The target was an immunity protein from the Klebsiella/Raoultella group, with the sequence: MSDIELERFKTMLREESIDDLLTALAYKMPLHRLDPLIIRGRTEHITNSELIESFDRLYKAGILMTGENGQVVKGPKWVEPEFVKTEKYFPHPR

The starting binder was a 93-residue minibinder, with the sequence: SEENEDEPFFTDEHLEKMLELLVNEGVDAADKYYDKLIKKYEDLYRKHFEALKGKSYEEALEFYKEQAKKGSPKYVDILSYAVSVYVQLLLAQ

This is the structural model for those sequences.
């Protein structure tokens, strides 16, 4: 069971777009935690600057925003990524 | 100069351990493990963060790109951490 969840997490990191990964995860954990997971979890080489540029794009689009305590939260234009909506890796949204 | 500059700060072995902790013990255990890893390089982190202070988003990103061209993998990994923290703070403003 934990091995299945671990493999699904790894597959998600490897296969989904950077924009969709940040949309799904960045309001749950800070960017400096996501950075090593995404960069090390993917098979292609991506840079920290590519990740930062995606994060900035999501902020400018209103998909992510800063909450009252300085944390990242869902913005007014946040839309559930398709892989979350279809429960591709996990059975229900959090 | 005796530090292993040819190896990144966050290796595949560290990723595996962090993920095992996350699955078996939860988020708090994984976070504590990572915090122990980064604490060893606290002085380098502070140096990077001081160099970032006062920069705009564009300046900070350009600073990262220039340093990444010449820095060791370890140096660049710690800079990545600092840039991620700094950019999130800038966007919070």

The site was largely helical. The binder's opening loop and first two helices met target Leu6, Lys10, Arg33, Pro36, Leu37 and Arg40. Its third and fourth helices covered target Leu31, His32 and Asp35 and the helical face running from Asn48 to Tyr59. All structures and effects on binding were computed with a model, not measured. Each design was made from, and compared with, the best one so far, called the parent.

The first mutation, M18Y, replaced a methionine in binder helix 1 that lay against target Leu37. Predicted affinity was higher, and this design became the parent. The tyrosine kept the same partner, while binder Pro8 lost contact with target Arg40. A broad, rigid ring may have covered the leucine better than a flexible methionine, although the contacts alone did not explain the gain.

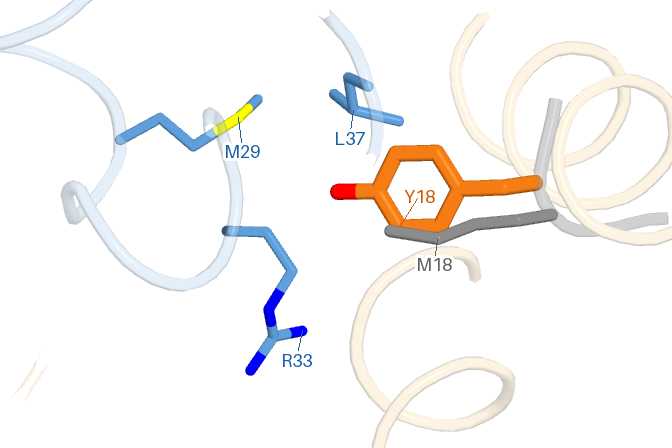
M18Y near target Met29, Arg33 and Leu37, with the old side chain in gray, the new one in orange and target residues in blue. Here and below, any dashes link polar atoms that lie close in one sampled model; the text follows the consensus of the predictions, so the two can differ.

In the binder's opening loop, F10K changed a phenylalanine that touched target Pro36, Leu37 and Arg40 and hydrogen-bonded through its backbone to Arg40. Predicted binding was far weaker. The variant could not be placed on the target with confidence, so its contacts were unknown. The ring probably anchored the loop on a nonpolar patch ill suited to lysine, whose charge might also have been repelled by Arg40.

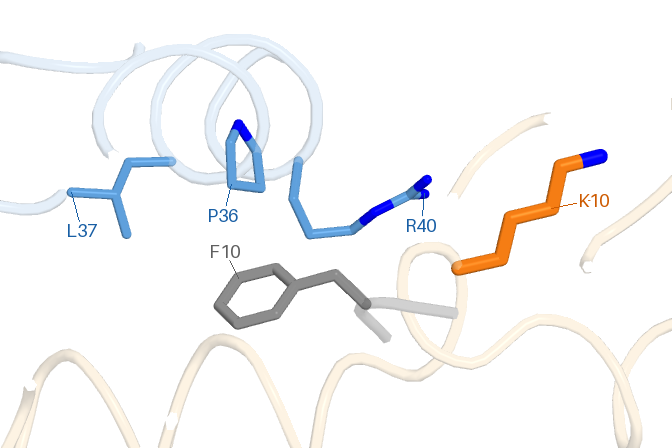
F10K laid onto the parent's pose, beside target Pro36, Leu37 and Arg40.

S84Q altered a serine in binder helix 4 that sat against target Leu31 and His32 and hydrogen-bonded to target Asp35 and Asn48. The calculation strongly disfavored it. Glutamine kept the bond to Asp35 and reached target Ile52, but lost the bond to Asn48, and binder Val83 parted from Ile52. The longer side chain may have crowded a closely fitted spot.

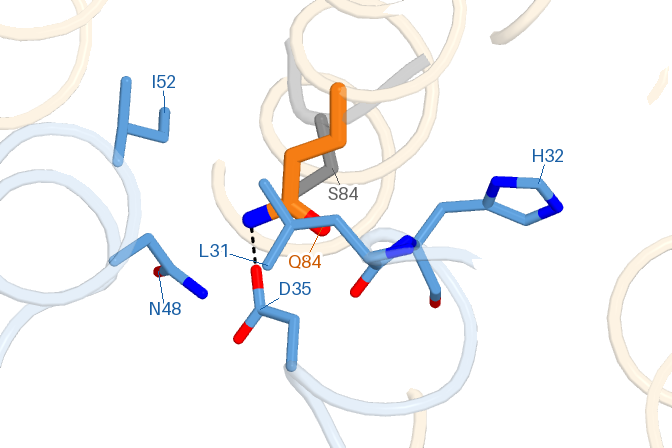
S84Q among target Leu31, His32, Asp35, Asn48 and Ile52.

The next design carried L15K, at a leucine in binder helix 1 that rested on target Leu37 and Arg40. Its predicted affinity was much lower. Lysine touched only Arg40, and binder Val23 and Asn24 lost their contacts with target Ser2. The likely cost was the exchange of nonpolar packing for a positive charge next to an arginine.

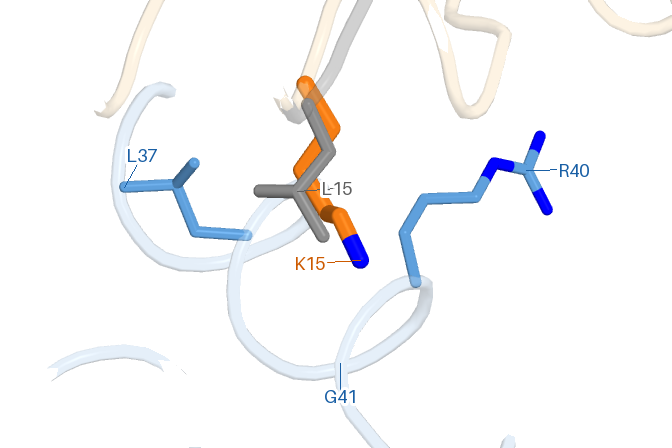
L15K beside target Leu37, Arg40 and Gly41.

Y57F removed the hydroxyl from a tyrosine in binder helix 3 that leaned on target Ile52 and Asp56. Predicted binding was about the same, and the parent was retained. Phenylalanine kept those partners, suggesting that the ring supplied the useful contact. Binder Ser80 gained hydrogen bonds to target Asp35 and Asn48, with no evident benefit.

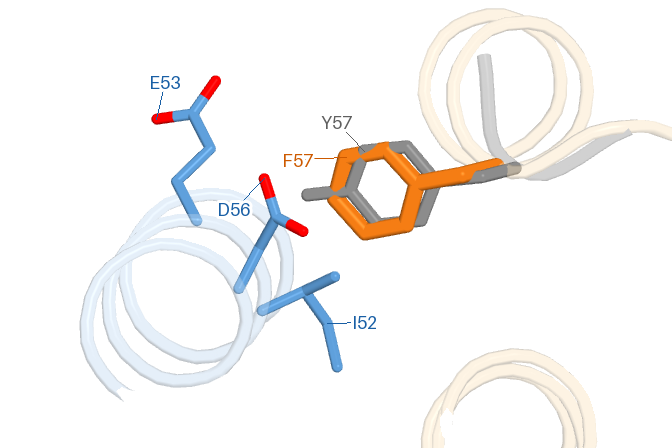
Y57F beside target Ile52, Glu53 and Asp56.

With S84L, leucine replaced the binder serine that bonded to target Asp35 and Asn48. The design was far inferior by the score. Leucine touched target Leu31, Asp35 and Ile52 but could not supply the hydrogen bonds, and binder Gln88 lost its bond to the backbone of target Leu31. Added bulk and a nonpolar group pressed against a carboxylate probably both contributed.

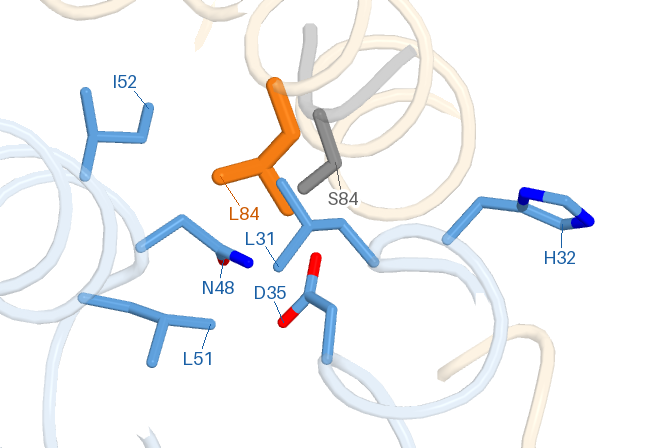
S84L among target Leu31, His32, Asp35, Asn48, Leu51 and Ile52.

S84V put a short, branched side chain in place of the same serine, next to target Leu31, His32, Asp35 and Asn48. Predicted affinity fell sharply. Valine preserved the packing against Leu31 and His32, but the serine's hydrogen bonds disappeared, as did the bond from binder Gln88 to Leu31. Even a modest enlargement, coupled with loss of the hydroxyl, appeared to be too much.

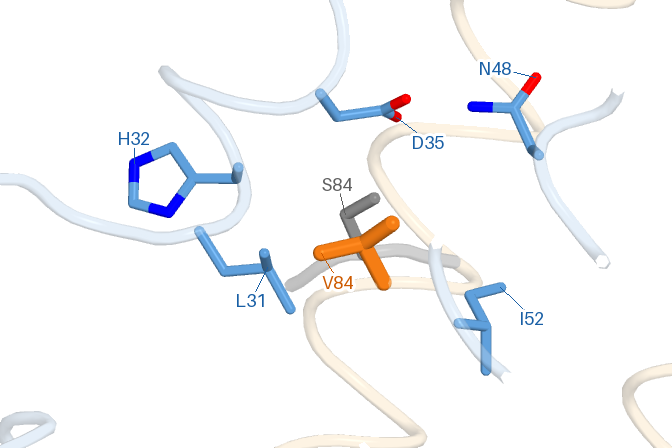
S84V among target Leu31, His32, Asp35, Asn48 and Ile52.

The binder had an Asp35 of its own, in helix 2, which formed a salt bridge with target Arg33. Its mutation D35L was predicted to be harmful. Leucine made no lasting contact with the target, and binder Val23 and Asn24 separated from target Ser2. A polar interaction had apparently been given up with nothing at that position to replace it.

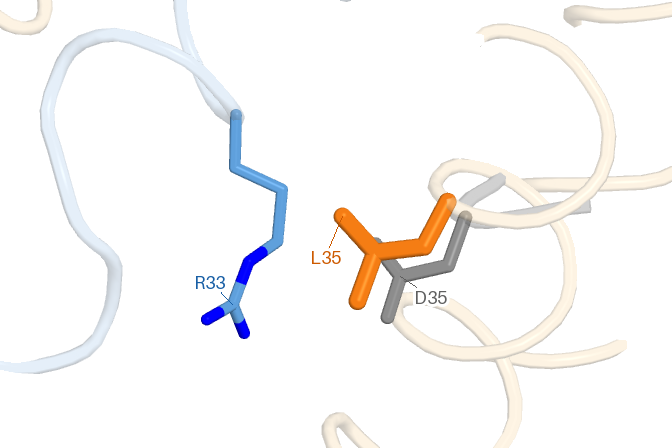
Binder mutation D35L near target Arg33.

D35Y exchanged the same binder aspartate, the partner of target Arg33, for tyrosine. The calculation found little difference, and the parent stood. The salt bridge was gone, but the tyrosine hydrogen-bonded to target His32, and neighboring binder Tyr34 bonded to that histidine's backbone. These links may have provided the compensation that leucine could not.

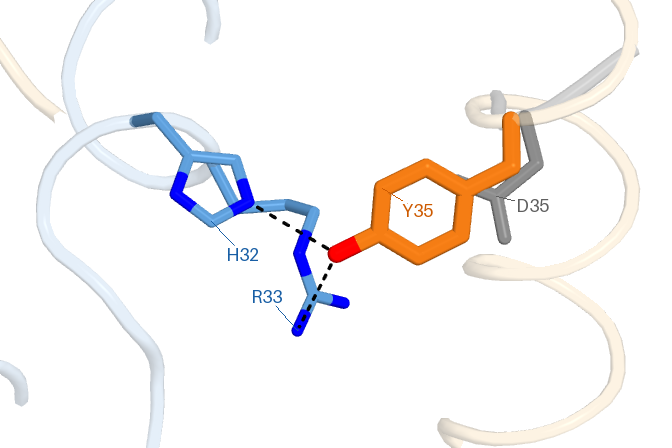
Binder mutation D35Y near target His32 and Arg33.

Near the end of binder helix 4, L91K replaced a leucine that lay against target Phe55 and Tyr59. Predicted binding was stronger, and the mutation joined M18Y in the parent. Lysine still touched Tyr59, formed a salt bridge with target Asp56 and made a backbone hydrogen bond to target Thr66. Binder Val87 now met Phe55, and binder Ser80 bonded to target Asp35 and Asn48. Lysine probably suited this mixed surface because its hydrocarbon stem could lie along an aromatic ring while its charged tip reached the acid.

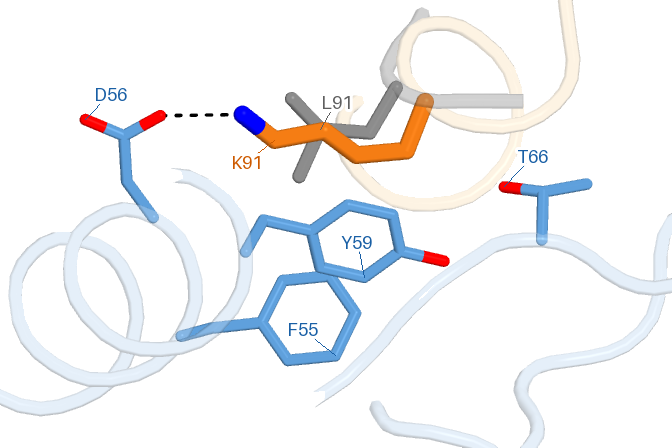
L91K among target Phe55, Asp56, Tyr59 and Thr66.

L15F introduced a ring where the binder's leucine had met target Leu37 and Arg40. It was predicted to be harmless but offered no clear advantage, and was not carried forward. Phenylalanine kept those partners and added target Leu13 and Gly41, while binder Phe10 lost contact with Leu37 and binder Ser84 lost its bond to target Asn48. The position seemed to accept a larger nonpolar group, with gains and losses roughly cancelling.

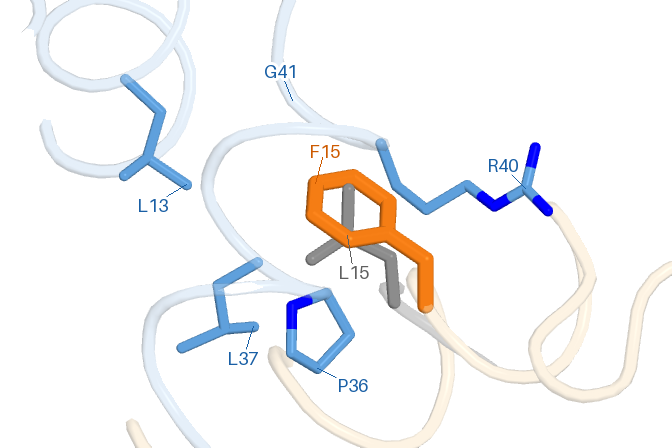
L15F among target Leu13, Pro36, Leu37, Arg40 and Gly41.

Y57F was then made in the parent containing Lys91, again changing the binder tyrosine over target Ile52 and Asp56. This time the calculation favored it, and it entered the parent. The ring's partners were unchanged, while binder Tyr64 gained contact with target Thr47 and binder Val83 with target Asn48. Removing the hydroxyl may have mattered more once Lys91 also engaged Asp56, though the contacts did not establish why the result differed between parents.

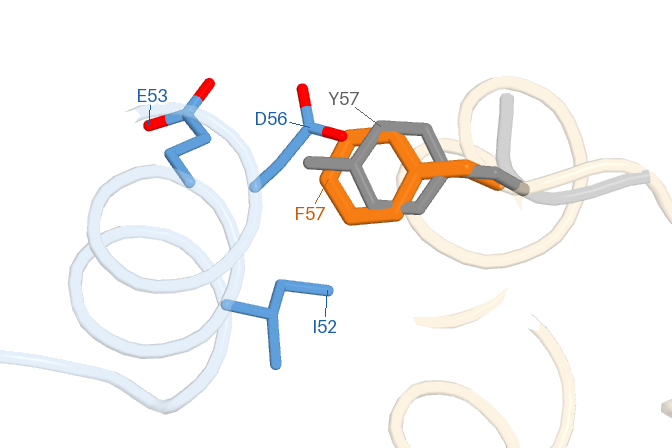
Y57F in the Lys91 parent, beside target Ile52, Glu53 and Asp56.

S84N substituted an amide for the binder hydroxyl that linked target Asp35 and Asn48. Predicted binding was much weaker. Asparagine nevertheless hydrogen-bonded to the same partners. It lost contact with target His32, however, and binder Tyr64, Ser80 and Val83 lost interactions around target Thr47 and Asn48. Because every replacement tried for Ser84 was larger, and polar and nonpolar ones fared alike, limited space was the simplest common explanation.

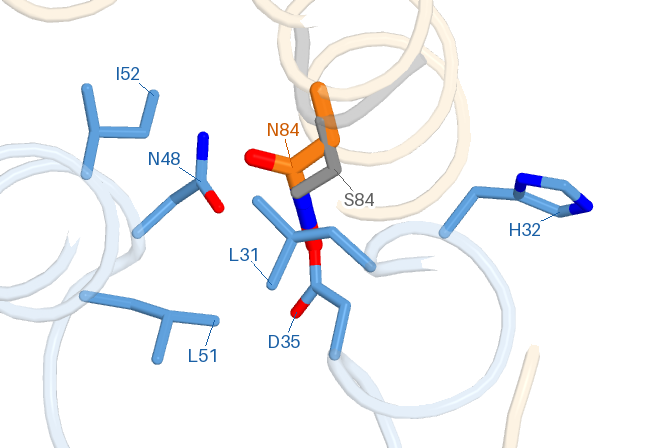
S84N among target Leu31, His32, Asp35, Asn48, Leu51 and Ile52.

In binder helix 2, V27I lengthened a valine that had no persistent contact with the target. Predicted affinity was essentially unchanged, and the parent was kept. Isoleucine reached target Met29, but this contact was presumably too peripheral to matter.

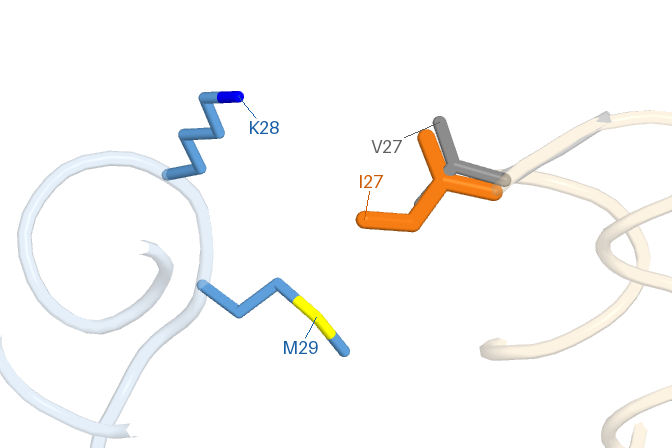
V27I near target Lys28 and Met29.

L15H placed histidine at the binder position where leucine touched target Leu37 and Arg40. The design was inferior by the score. Histidine retained those contacts and added a hydrogen bond to the backbone of Leu37, but binder Phe10 came off Leu37 and the contacts of helix 1 shifted. Together with the lysine and phenylalanine designs, this suggested that nonpolar character counted for more here than an extra hydrogen bond.

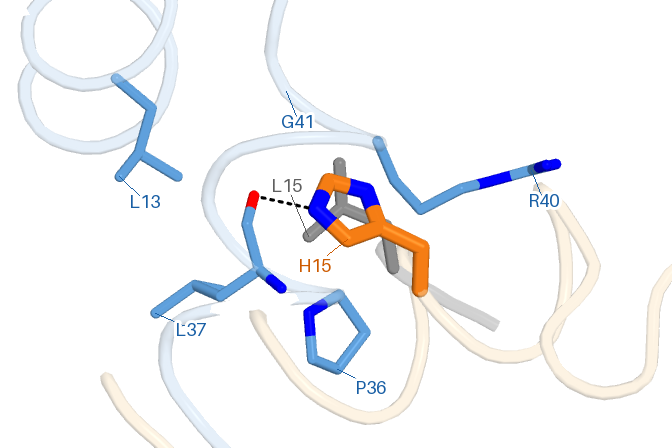
L15H among target Leu13, Pro36, Leu37, Arg40 and Gly41.

Y64Q changed a tyrosine in binder helix 3 that spread across target Thr47, Asn48 and Ser49. Predicted affinity was lower. Glutamine touched Asn48 and Ser49 but not Thr47, and binder Ser80 and Val83 lost interactions with target Asn48, while Ser80 also lost its bond to target Asp35. The ring probably both covered this stretch and helped seat helix 4 beside it.

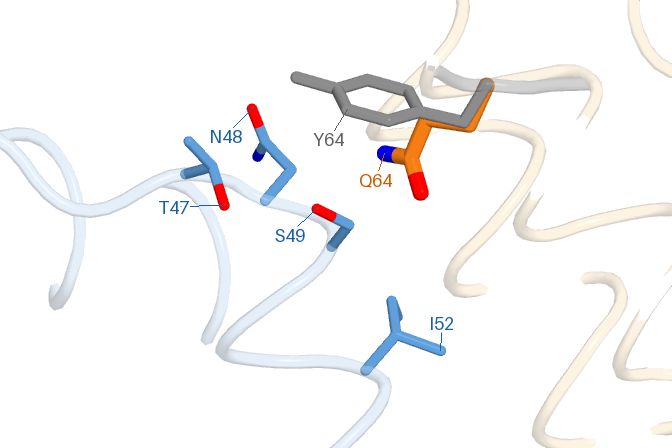
Y64Q beside target Thr47, Asn48, Ser49 and Ile52.

The best design combined M18Y, L91K and Y57F. Its modelled interface was confident, and its predicted affinity was far higher than that of the starting binder. Its sequence was: SEENEDEPFFTDEHLEKYLELLVNEGVDAADKYYDKLIKKYEDLYRKHFEALKGKSFEEALEFYKEQAKKGSPKYVDILSYAVSVYVQLLKAQ

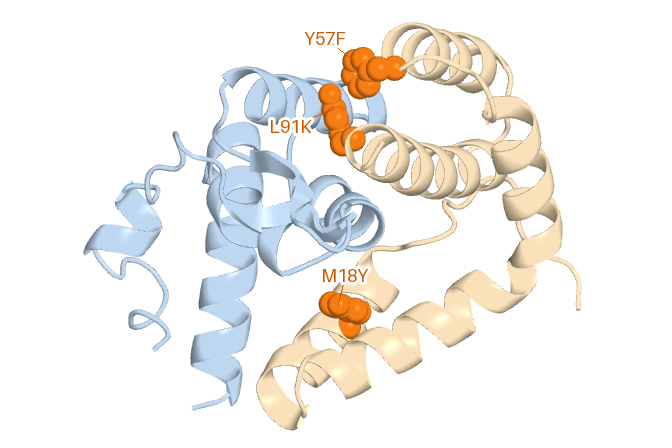
The whole final complex, with the target in pale blue, the binder in pale orange and the side chains changed from the start as orange spheres.

Overall, the predictions favored nonpolar or aromatic cover for the patch around target Pro36, Leu37 and Arg40, supplied by binder Phe10, Tyr18 and either leucine or phenylalanine at position 15. Against target Asp35 and Asn48, they favored the small hydroxyl side chain of binder Ser84. Along target Thr47 to Tyr59, they preferred the ring of binder Tyr64, a lysine at position 91 to pair with target Asp56 and, with that lysine present, phenylalanine at position 57. Binder position 35 was served about equally by an aspartate paired with target Arg33 or a tyrosine bonded to target His32, and position 27 accepted valine or isoleucine. The binder changes to avoid, by these calculations, were lysine at position 10, lysine or histidine at 15, leucine at 35, glutamine at 64 and enlargement of Ser84, even with its hydrogen bonds preserved.